Student: The target is FK506-binding protein 1 from Cryptococcus neoformans var. grubii serotype A: MGVTVENISAGDGKTFPQPGDNVTIHYVGTLLDGSKFDSSRDRGTPFVCRIGQGQVIRGWDEGVPQLSVGQKANLICTPDYAYGARGFPPVIPPNSTLKFEVELLKVN
The starting design is a 66-residue minibinder: DAEEEFRRFMRQRVTFLKNMTAGRPEEERRRAFRKAMRLARESFRDEISEEGYLRVYRELLKELLQ
Where do they meet?

Tutor: The binder's first helix runs past the target's Phe47, Val56, Ile57, Tyr83 and Phe88, while its second meets target Arg86. All structures and binding changes here are computed predictions, not measurements. Each candidate carries substitutions in the best binder so far, called the reference.

Student: True or false: changing phenylalanine 9 to glutamate, threonine 15 to tyrosine, asparagine 19 to lysine and glutamate 47 to aspartate hardly affects binding.

Tutor: False; predicted binding deteriorates sharply. In the reference, Thr15 and Asn19 rest on target Phe47 and hydrogen-bond to the target's backbone, while Phe9 and Glu47 engage target Arg86. The candidate cannot be placed reliably, so the cause is unclear.

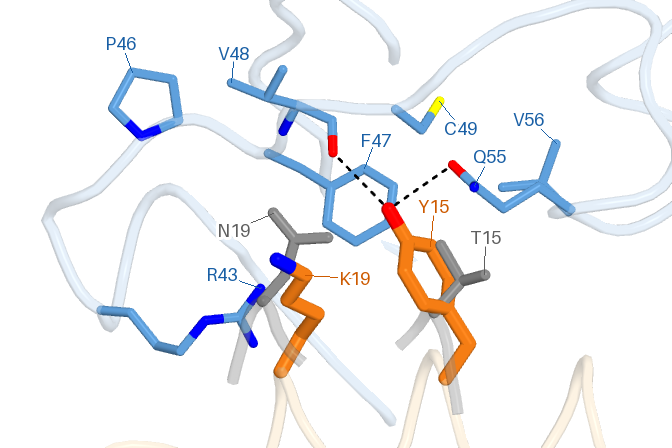
Threonine 15 to tyrosine and asparagine 19 to lysine, with old side chains gray, new ones orange, and target residues, including Phe47 and Gln55, blue. In every panel, a dashed line is a polar contact in that particular model; only those that persist from model to model count as bonds in the text.

Student: Would binding be weaker or stronger with phenylalanine 9 to tryptophan, threonine 15 to aspartate, asparagine 19 to phenylalanine and methionine 20 to tyrosine?

Tutor: Much weaker, the prediction says. Again no dependable arrangement emerges. Both candidates replace the first helix's Phe9, Thr15 and Asn19, suggesting that something in this group matters.

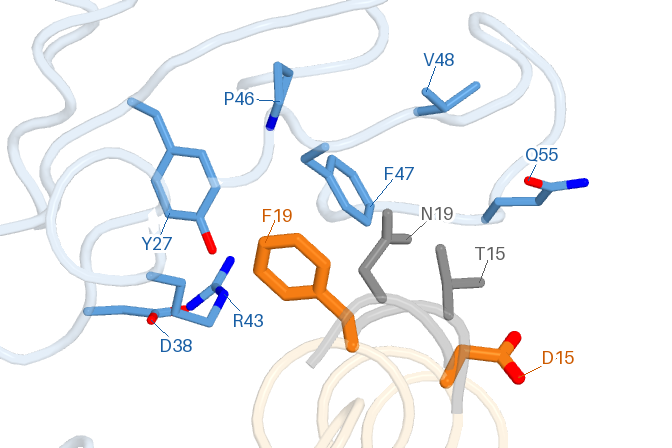
Asparagine 19 to phenylalanine and threonine 15 to aspartate, near target Tyr27, Phe47 and Gln55.

Student: Does changing glutamate 5 to leucine, arginine 11 to asparagine, arginine 13 to methionine and methionine 20 to aspartate weaken the interaction?

Tutor: No, the modelled interaction is essentially unaffected, and the reference stays. Met13 still lies against target Tyr83 and Phe88 but lacks arginine's hydrogen bond to Gly87. Leu5 gives up a salt bridge to target Arg86; Asp20 gains one to target Arg43, though near the like-charged Asp38. Gains and losses may cancel.

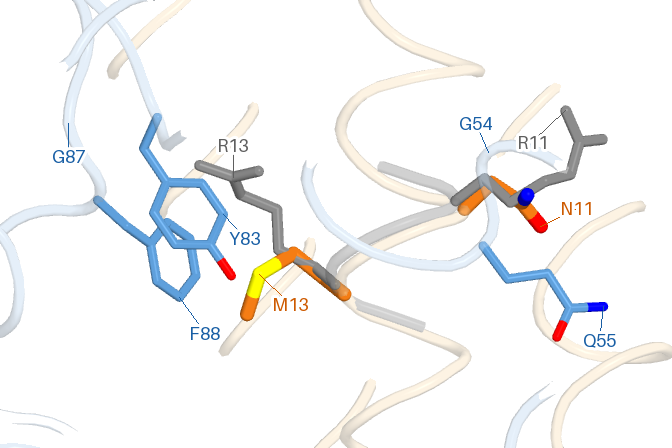
Arginine 13 to methionine and arginine 11 to asparagine, near target Gln55, Tyr83 and Phe88.

Student: Might glutamine 12 to proline be expected to bind more poorly?

Tutor: No; it should bind better, and it becomes the reference. Pro12, in the first helix, keeps contact with target Val56 and Ile57 while losing a hydrogen bond to Val56. Binder Arg13 gains one to the backbone of target Tyr83, and binder Phe16 moves from the target's Tyr27 and Phe47 to its Phe37 and Phe88. Proline usually disturbs helices, but here its rigid ring may seat this one more favorably.

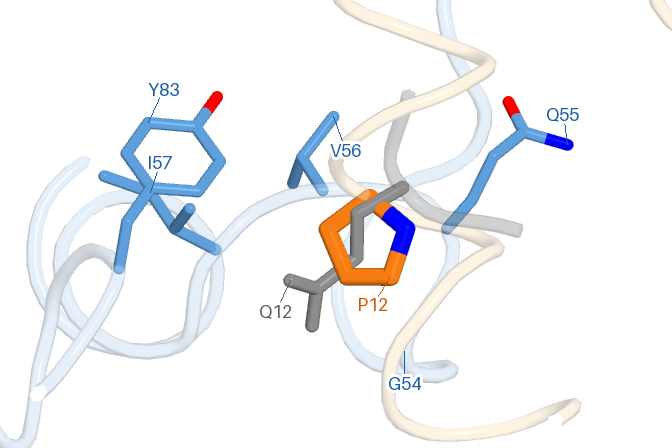
Glutamine 12 to proline, beside target Val56 and Ile57.

Student: Explain the effect of methionine 20 to leucine, alanine 22 to glutamine, leucine 39 to tryptophan and serine 43 to isoleucine.

Tutor: They greatly enhance predicted binding, and all four carry forward. On the second helix, Trp39 reaches target Arg86, Phe88 and Pro89, where leucine had no lasting contact, and Ile43 settles against Arg86. Gln22, in a loop, meets target Thr45, while Leu20 only grazes the target. Covering the target loop with a broad ring plausibly helps, though this candidate isolates no substitution.

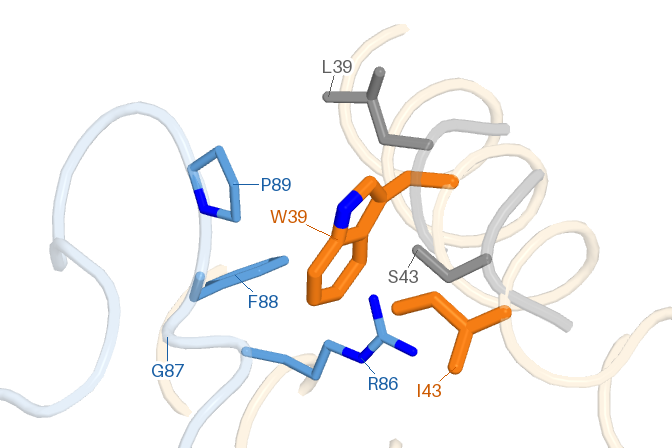
Leucine 39 to tryptophan and serine 43 to isoleucine, near target Arg86, Phe88 and Pro89.

Student: True or false: binding changes little with proline 12 to glutamine, alanine 36 to phenylalanine, tryptophan 39 to serine and isoleucine 43 to serine.

Tutor: False; computed binding falls steeply. Ser39 loses tryptophan's hold on the target loop, the binder shifts, and its Arg13 loses the hydrogen bond to target Tyr83. Phe36 touches target Phe88, as alanine did. Removing the proline and tryptophan rings together may unseat the binder.

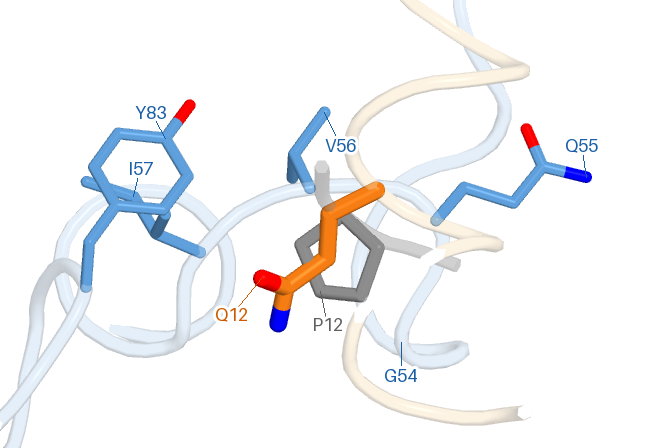
Proline 12 to glutamine, beside target Val56 and Ile57.

Student: Weaker or stronger with arginine 11 to glutamine, asparagine 19 to tryptophan, glutamine 22 to leucine and isoleucine 43 to aspartate?

Tutor: Probably neither; the predictions are roughly equal, so none is kept. Trp19 spreads across a patch including target Tyr27, Pro46 and Phe47, Leu22 meets target Arg43, and Asp43 forms a salt bridge with target Arg86. Gln11 loses touch with target Gly54. A broader footprint need not be a better one.

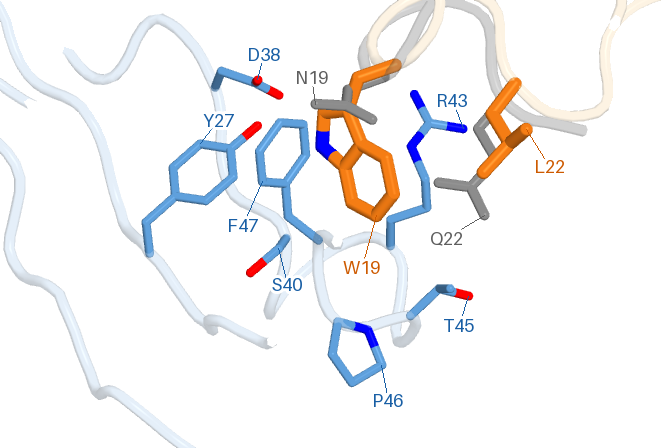
Asparagine 19 to tryptophan and glutamine 22 to leucine, near target Tyr27, Arg43 and Phe47.

Student: Does arginine 45 to lysine weaken the interaction?

Tutor: No, it is predicted to be essentially unaffected. This binder loop position stays positive, and neither side chain makes sustained contact with the target. The reference keeps arginine.

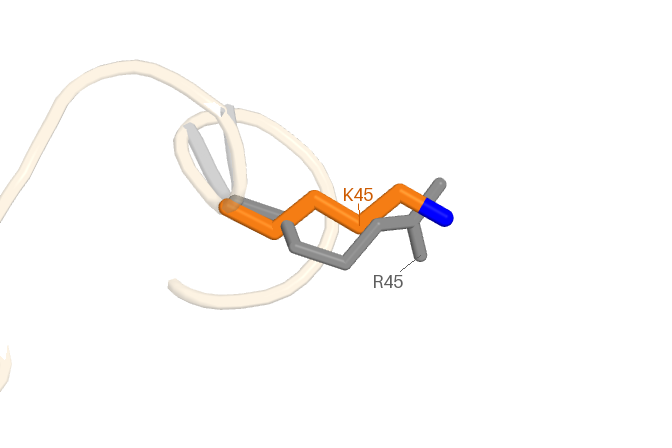
Arginine 45 to lysine, with no target residue close enough to show.

Student: Might poorer binding follow from proline 12 to glutamine, leucine 20 to methionine, glutamine 22 to glutamate and isoleucine 43 to serine?

Tutor: Yes, far poorer binding is expected. Gln12 and Ser43 hydrogen-bond to target Ile57 and Arg86 respectively, but the binder moves, Glu22 loses target Thr45, and Arg13 loses target Tyr83 and Gly87. Binder Trp39 is still present, so it apparently cannot hold the arrangement alone.

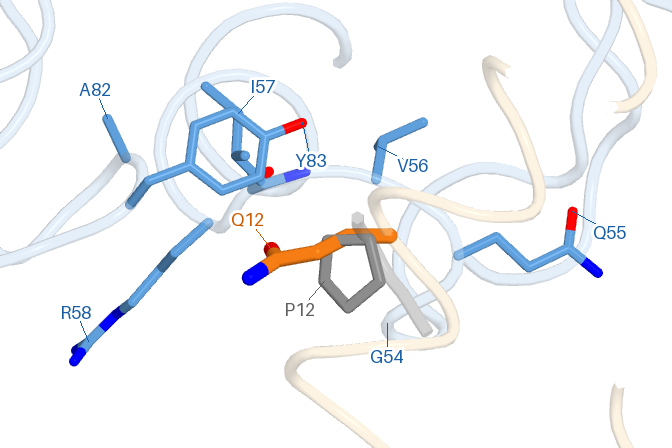
Proline 12 to glutamine, near target Val56, Ile57 and Tyr83.

Student: Explain what happens with proline 12 to serine, glutamine 22 to valine, tryptophan 39 to glutamate and isoleucine 43 to alanine.

Tutor: Modelled binding is severely impaired. Ser12 touches target Val56 but no longer Ile57, and Val22 and Glu39 find no stable partner. The binder shifts, again separating its Arg13 from target Tyr83. A negative charge seems no replacement for the ring that lay against target Arg86.

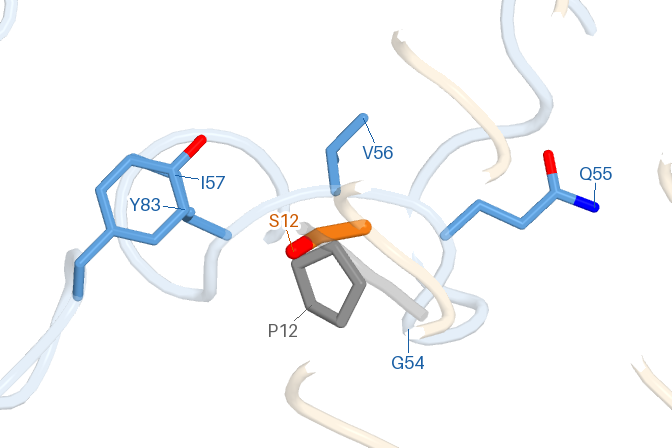
Proline 12 to serine, beside target Val56 and Ile57.

Student: True or false: isoleucine 43 to leucine changes binding very little.

Tutor: True, as modelled. Both second-helix side chains lean on target Arg86, so the branching of this hydrophobic residue seems unimportant. Isoleucine stays.

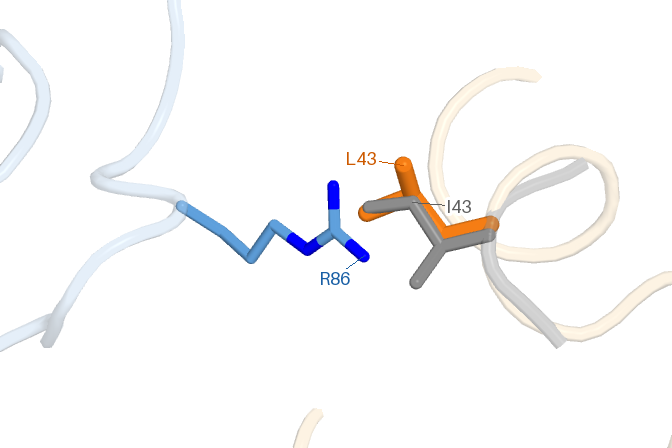
Isoleucine 43 to leucine, beside target Arg86.

Student: Would phenylalanine 16 to leucine bind more weakly than the reference, or more strongly?

Tutor: More strongly, by prediction, making it the new reference. Leu16 keeps the target's Phe37, Asp38, Tyr83 and Ile92 while giving up Phe88 and Val91. Along the same helix, Leu17 now meets target Phe88, Asn19 hydrogen-bonds to target Tyr27, and Leu20 rests on target Asp38. The smaller side chain may fit this largely hydrophobic pocket in a way that lets its neighbors approach.

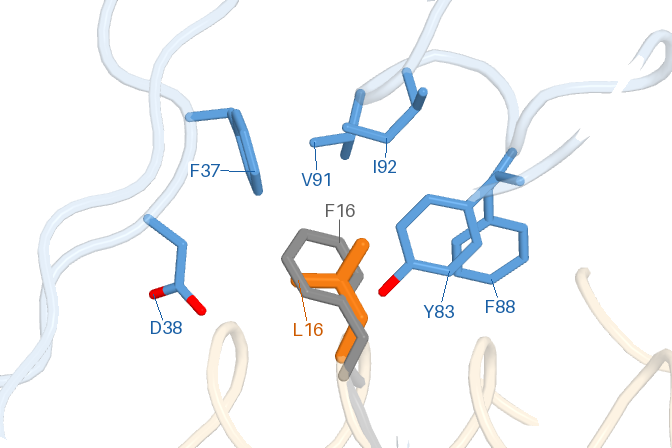
Phenylalanine 16 to leucine, among target Phe37, Asp38, Tyr83 and Ile92.

Student: Does combining arginine 11 to threonine, proline 12 to methionine, leucine 16 to valine and tryptophan 39 to valine weaken the interaction?

Tutor: Yes, the predicted interaction weakens greatly. The binder shifts, and Val16 leaves the pocket for target Phe47. Val39 retains only target Phe88, and Thr11 merely brushes target Gly54 and Gln55. Met12 adds contact with target Tyr83, apparently too little to offset three shortened side chains.

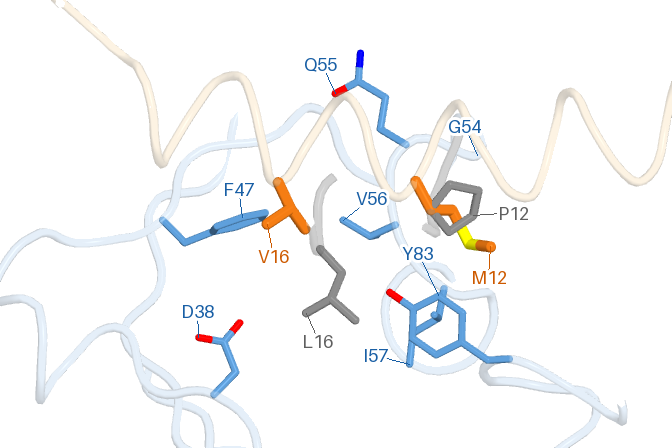
Proline 12 to methionine and leucine 16 to valine, near target Phe47, Val56 and Tyr83.

Student: Might binding suffer with glutamine 22 to alanine, alanine 40 to glycine, arginine 45 to lysine and glycine 52 to alanine?

Tutor: No; similar binding is expected, and the reference stands. Gln22 by now hydrogen-bonds to target Arg43, which alanine scarcely reaches, so that bond looks dispensable. The other three positions make no consistent target contact before or after.

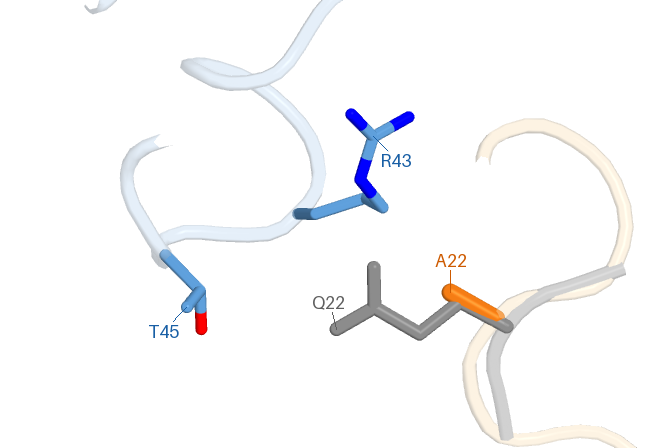
Glutamine 22 to alanine, near target Arg43 and Thr45.

Student: Explain what glutamine 22 to phenylalanine does.

Tutor: It leaves computed binding about unchanged. The ring lies against target Arg43 without glutamine's hydrogen bond, further evidence that this loop position is tolerant. Glutamine stays.

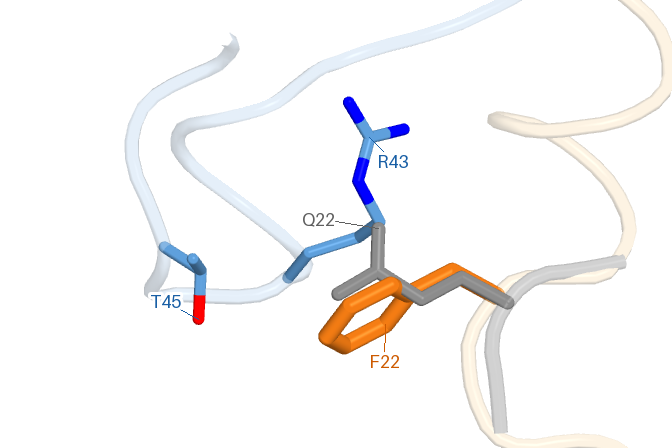
Glutamine 22 to phenylalanine, near target Arg43 and Thr45.

Student: True or false: tryptophan 39 to tyrosine leaves binding as it is.

Tutor: False, though predicted binding slips only slightly. Tyr39 keeps target Pro89 but loses Arg86 and Phe88, and binder Leu17 also parts from Phe88. This ring seems to cover the loop less well, and tryptophan remains.

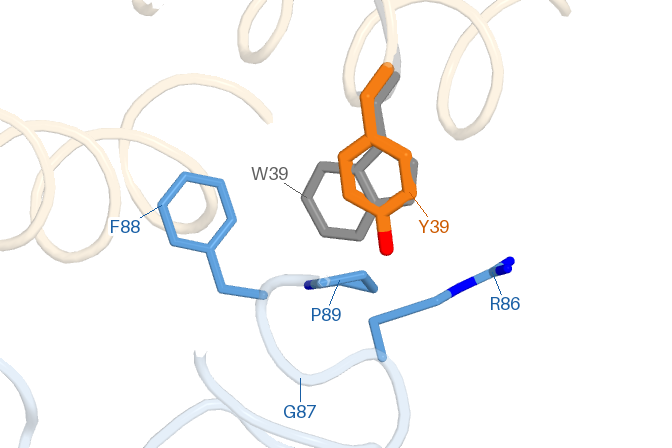
Tryptophan 39 to tyrosine, near target Arg86, Phe88 and Pro89.

Student: Weaker or stronger with phenylalanine 9 to tyrosine, arginine 13 to leucine, asparagine 19 to glutamine and leucine 20 to arginine?

Tutor: Far weaker, in the prediction. Leu13 cannot make arginine's hydrogen bonds to the target backbone, although Tyr9 picks up the one to Gly87. Gln19 loses the bond to target Tyr27. Arg20 pairs with target Asp38 but approaches the target's positive Arg43. The binder shifts and its Leu16 loses most of its pocket contacts, which may outweigh the new polar ones.

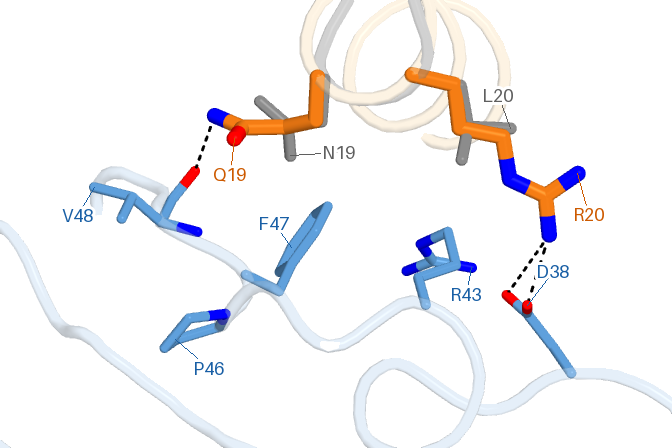
Asparagine 19 to glutamine and leucine 20 to arginine, with the old binder overlaid on the new pose, near target Asp38, Arg43 and Phe47.

Student: Does tryptophan 39 to phenylalanine weaken the interaction?

Tutor: No, the modelled interaction is much the same, and the reference is retained. Phe39 preserves contact with target Arg86, Phe88 and Pro89. Tyrosine's small penalty may therefore come from its hydroxyl rather than its ring size.

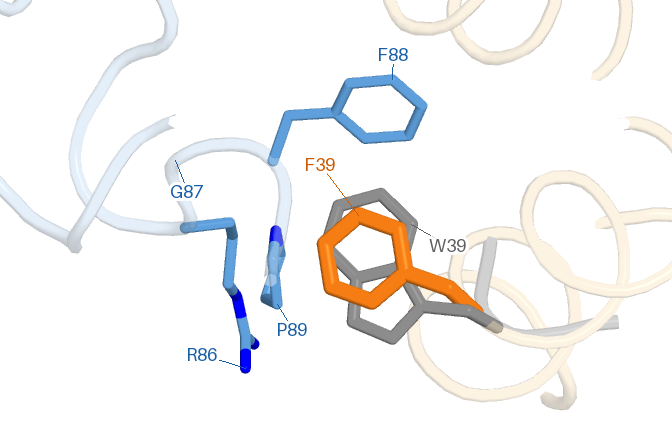
Tryptophan 39 to phenylalanine, near target Arg86, Phe88 and Pro89.

Student: Which design is best overall?

Tutor: The one with Pro12, Leu16, Leu20, Gln22, Trp39 and Ile43, predicted to bind far better than the start, with a confidently modelled interface: DAEEEFRRFMRPRVTLLKNLTQGRPEEERRRAFRKAMRWAREIFRDEISEEGYLRVYRELLKELLQ

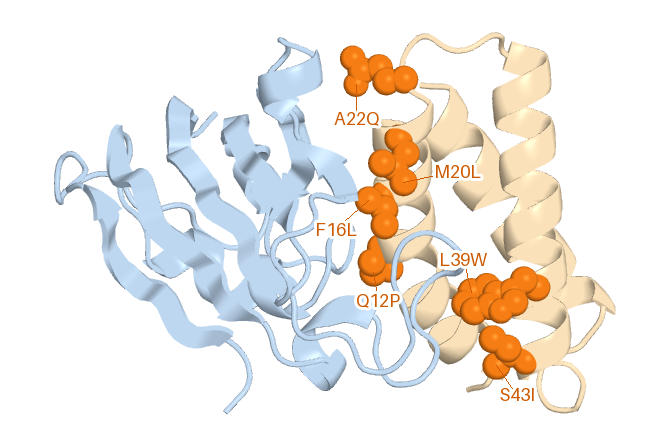
The whole final complex, with the target pale blue, the binder pale orange, and side chains that differ from the start as orange spheres.

Student: What does this target want from a binder?

Tutor: On the first helix, the predictions favor proline at 12 against target Val56 and Ile57, and leucine at 16 among target Phe37, Tyr83 and Ile92; single substitutions support both. They also favor an arrangement in which binder Arg13, Thr15 and Asn19 supply hydrogen bonds, although methionine at 13 and tryptophan at 19 are tolerated in combinations.

On the second helix, they favor tryptophan or phenylalanine at 39, covering target Arg86, Phe88 and Pro89. Isoleucine and leucine serve equally at binder position 43, and loop position 22 is permissive. Tyrosine at 39 costs a little. Above all, the predictions argue against combinations that replace Pro12, strip the ring from 39, or draw Leu16 out of its pocket, even when they add hydrogen bonds or salt bridges.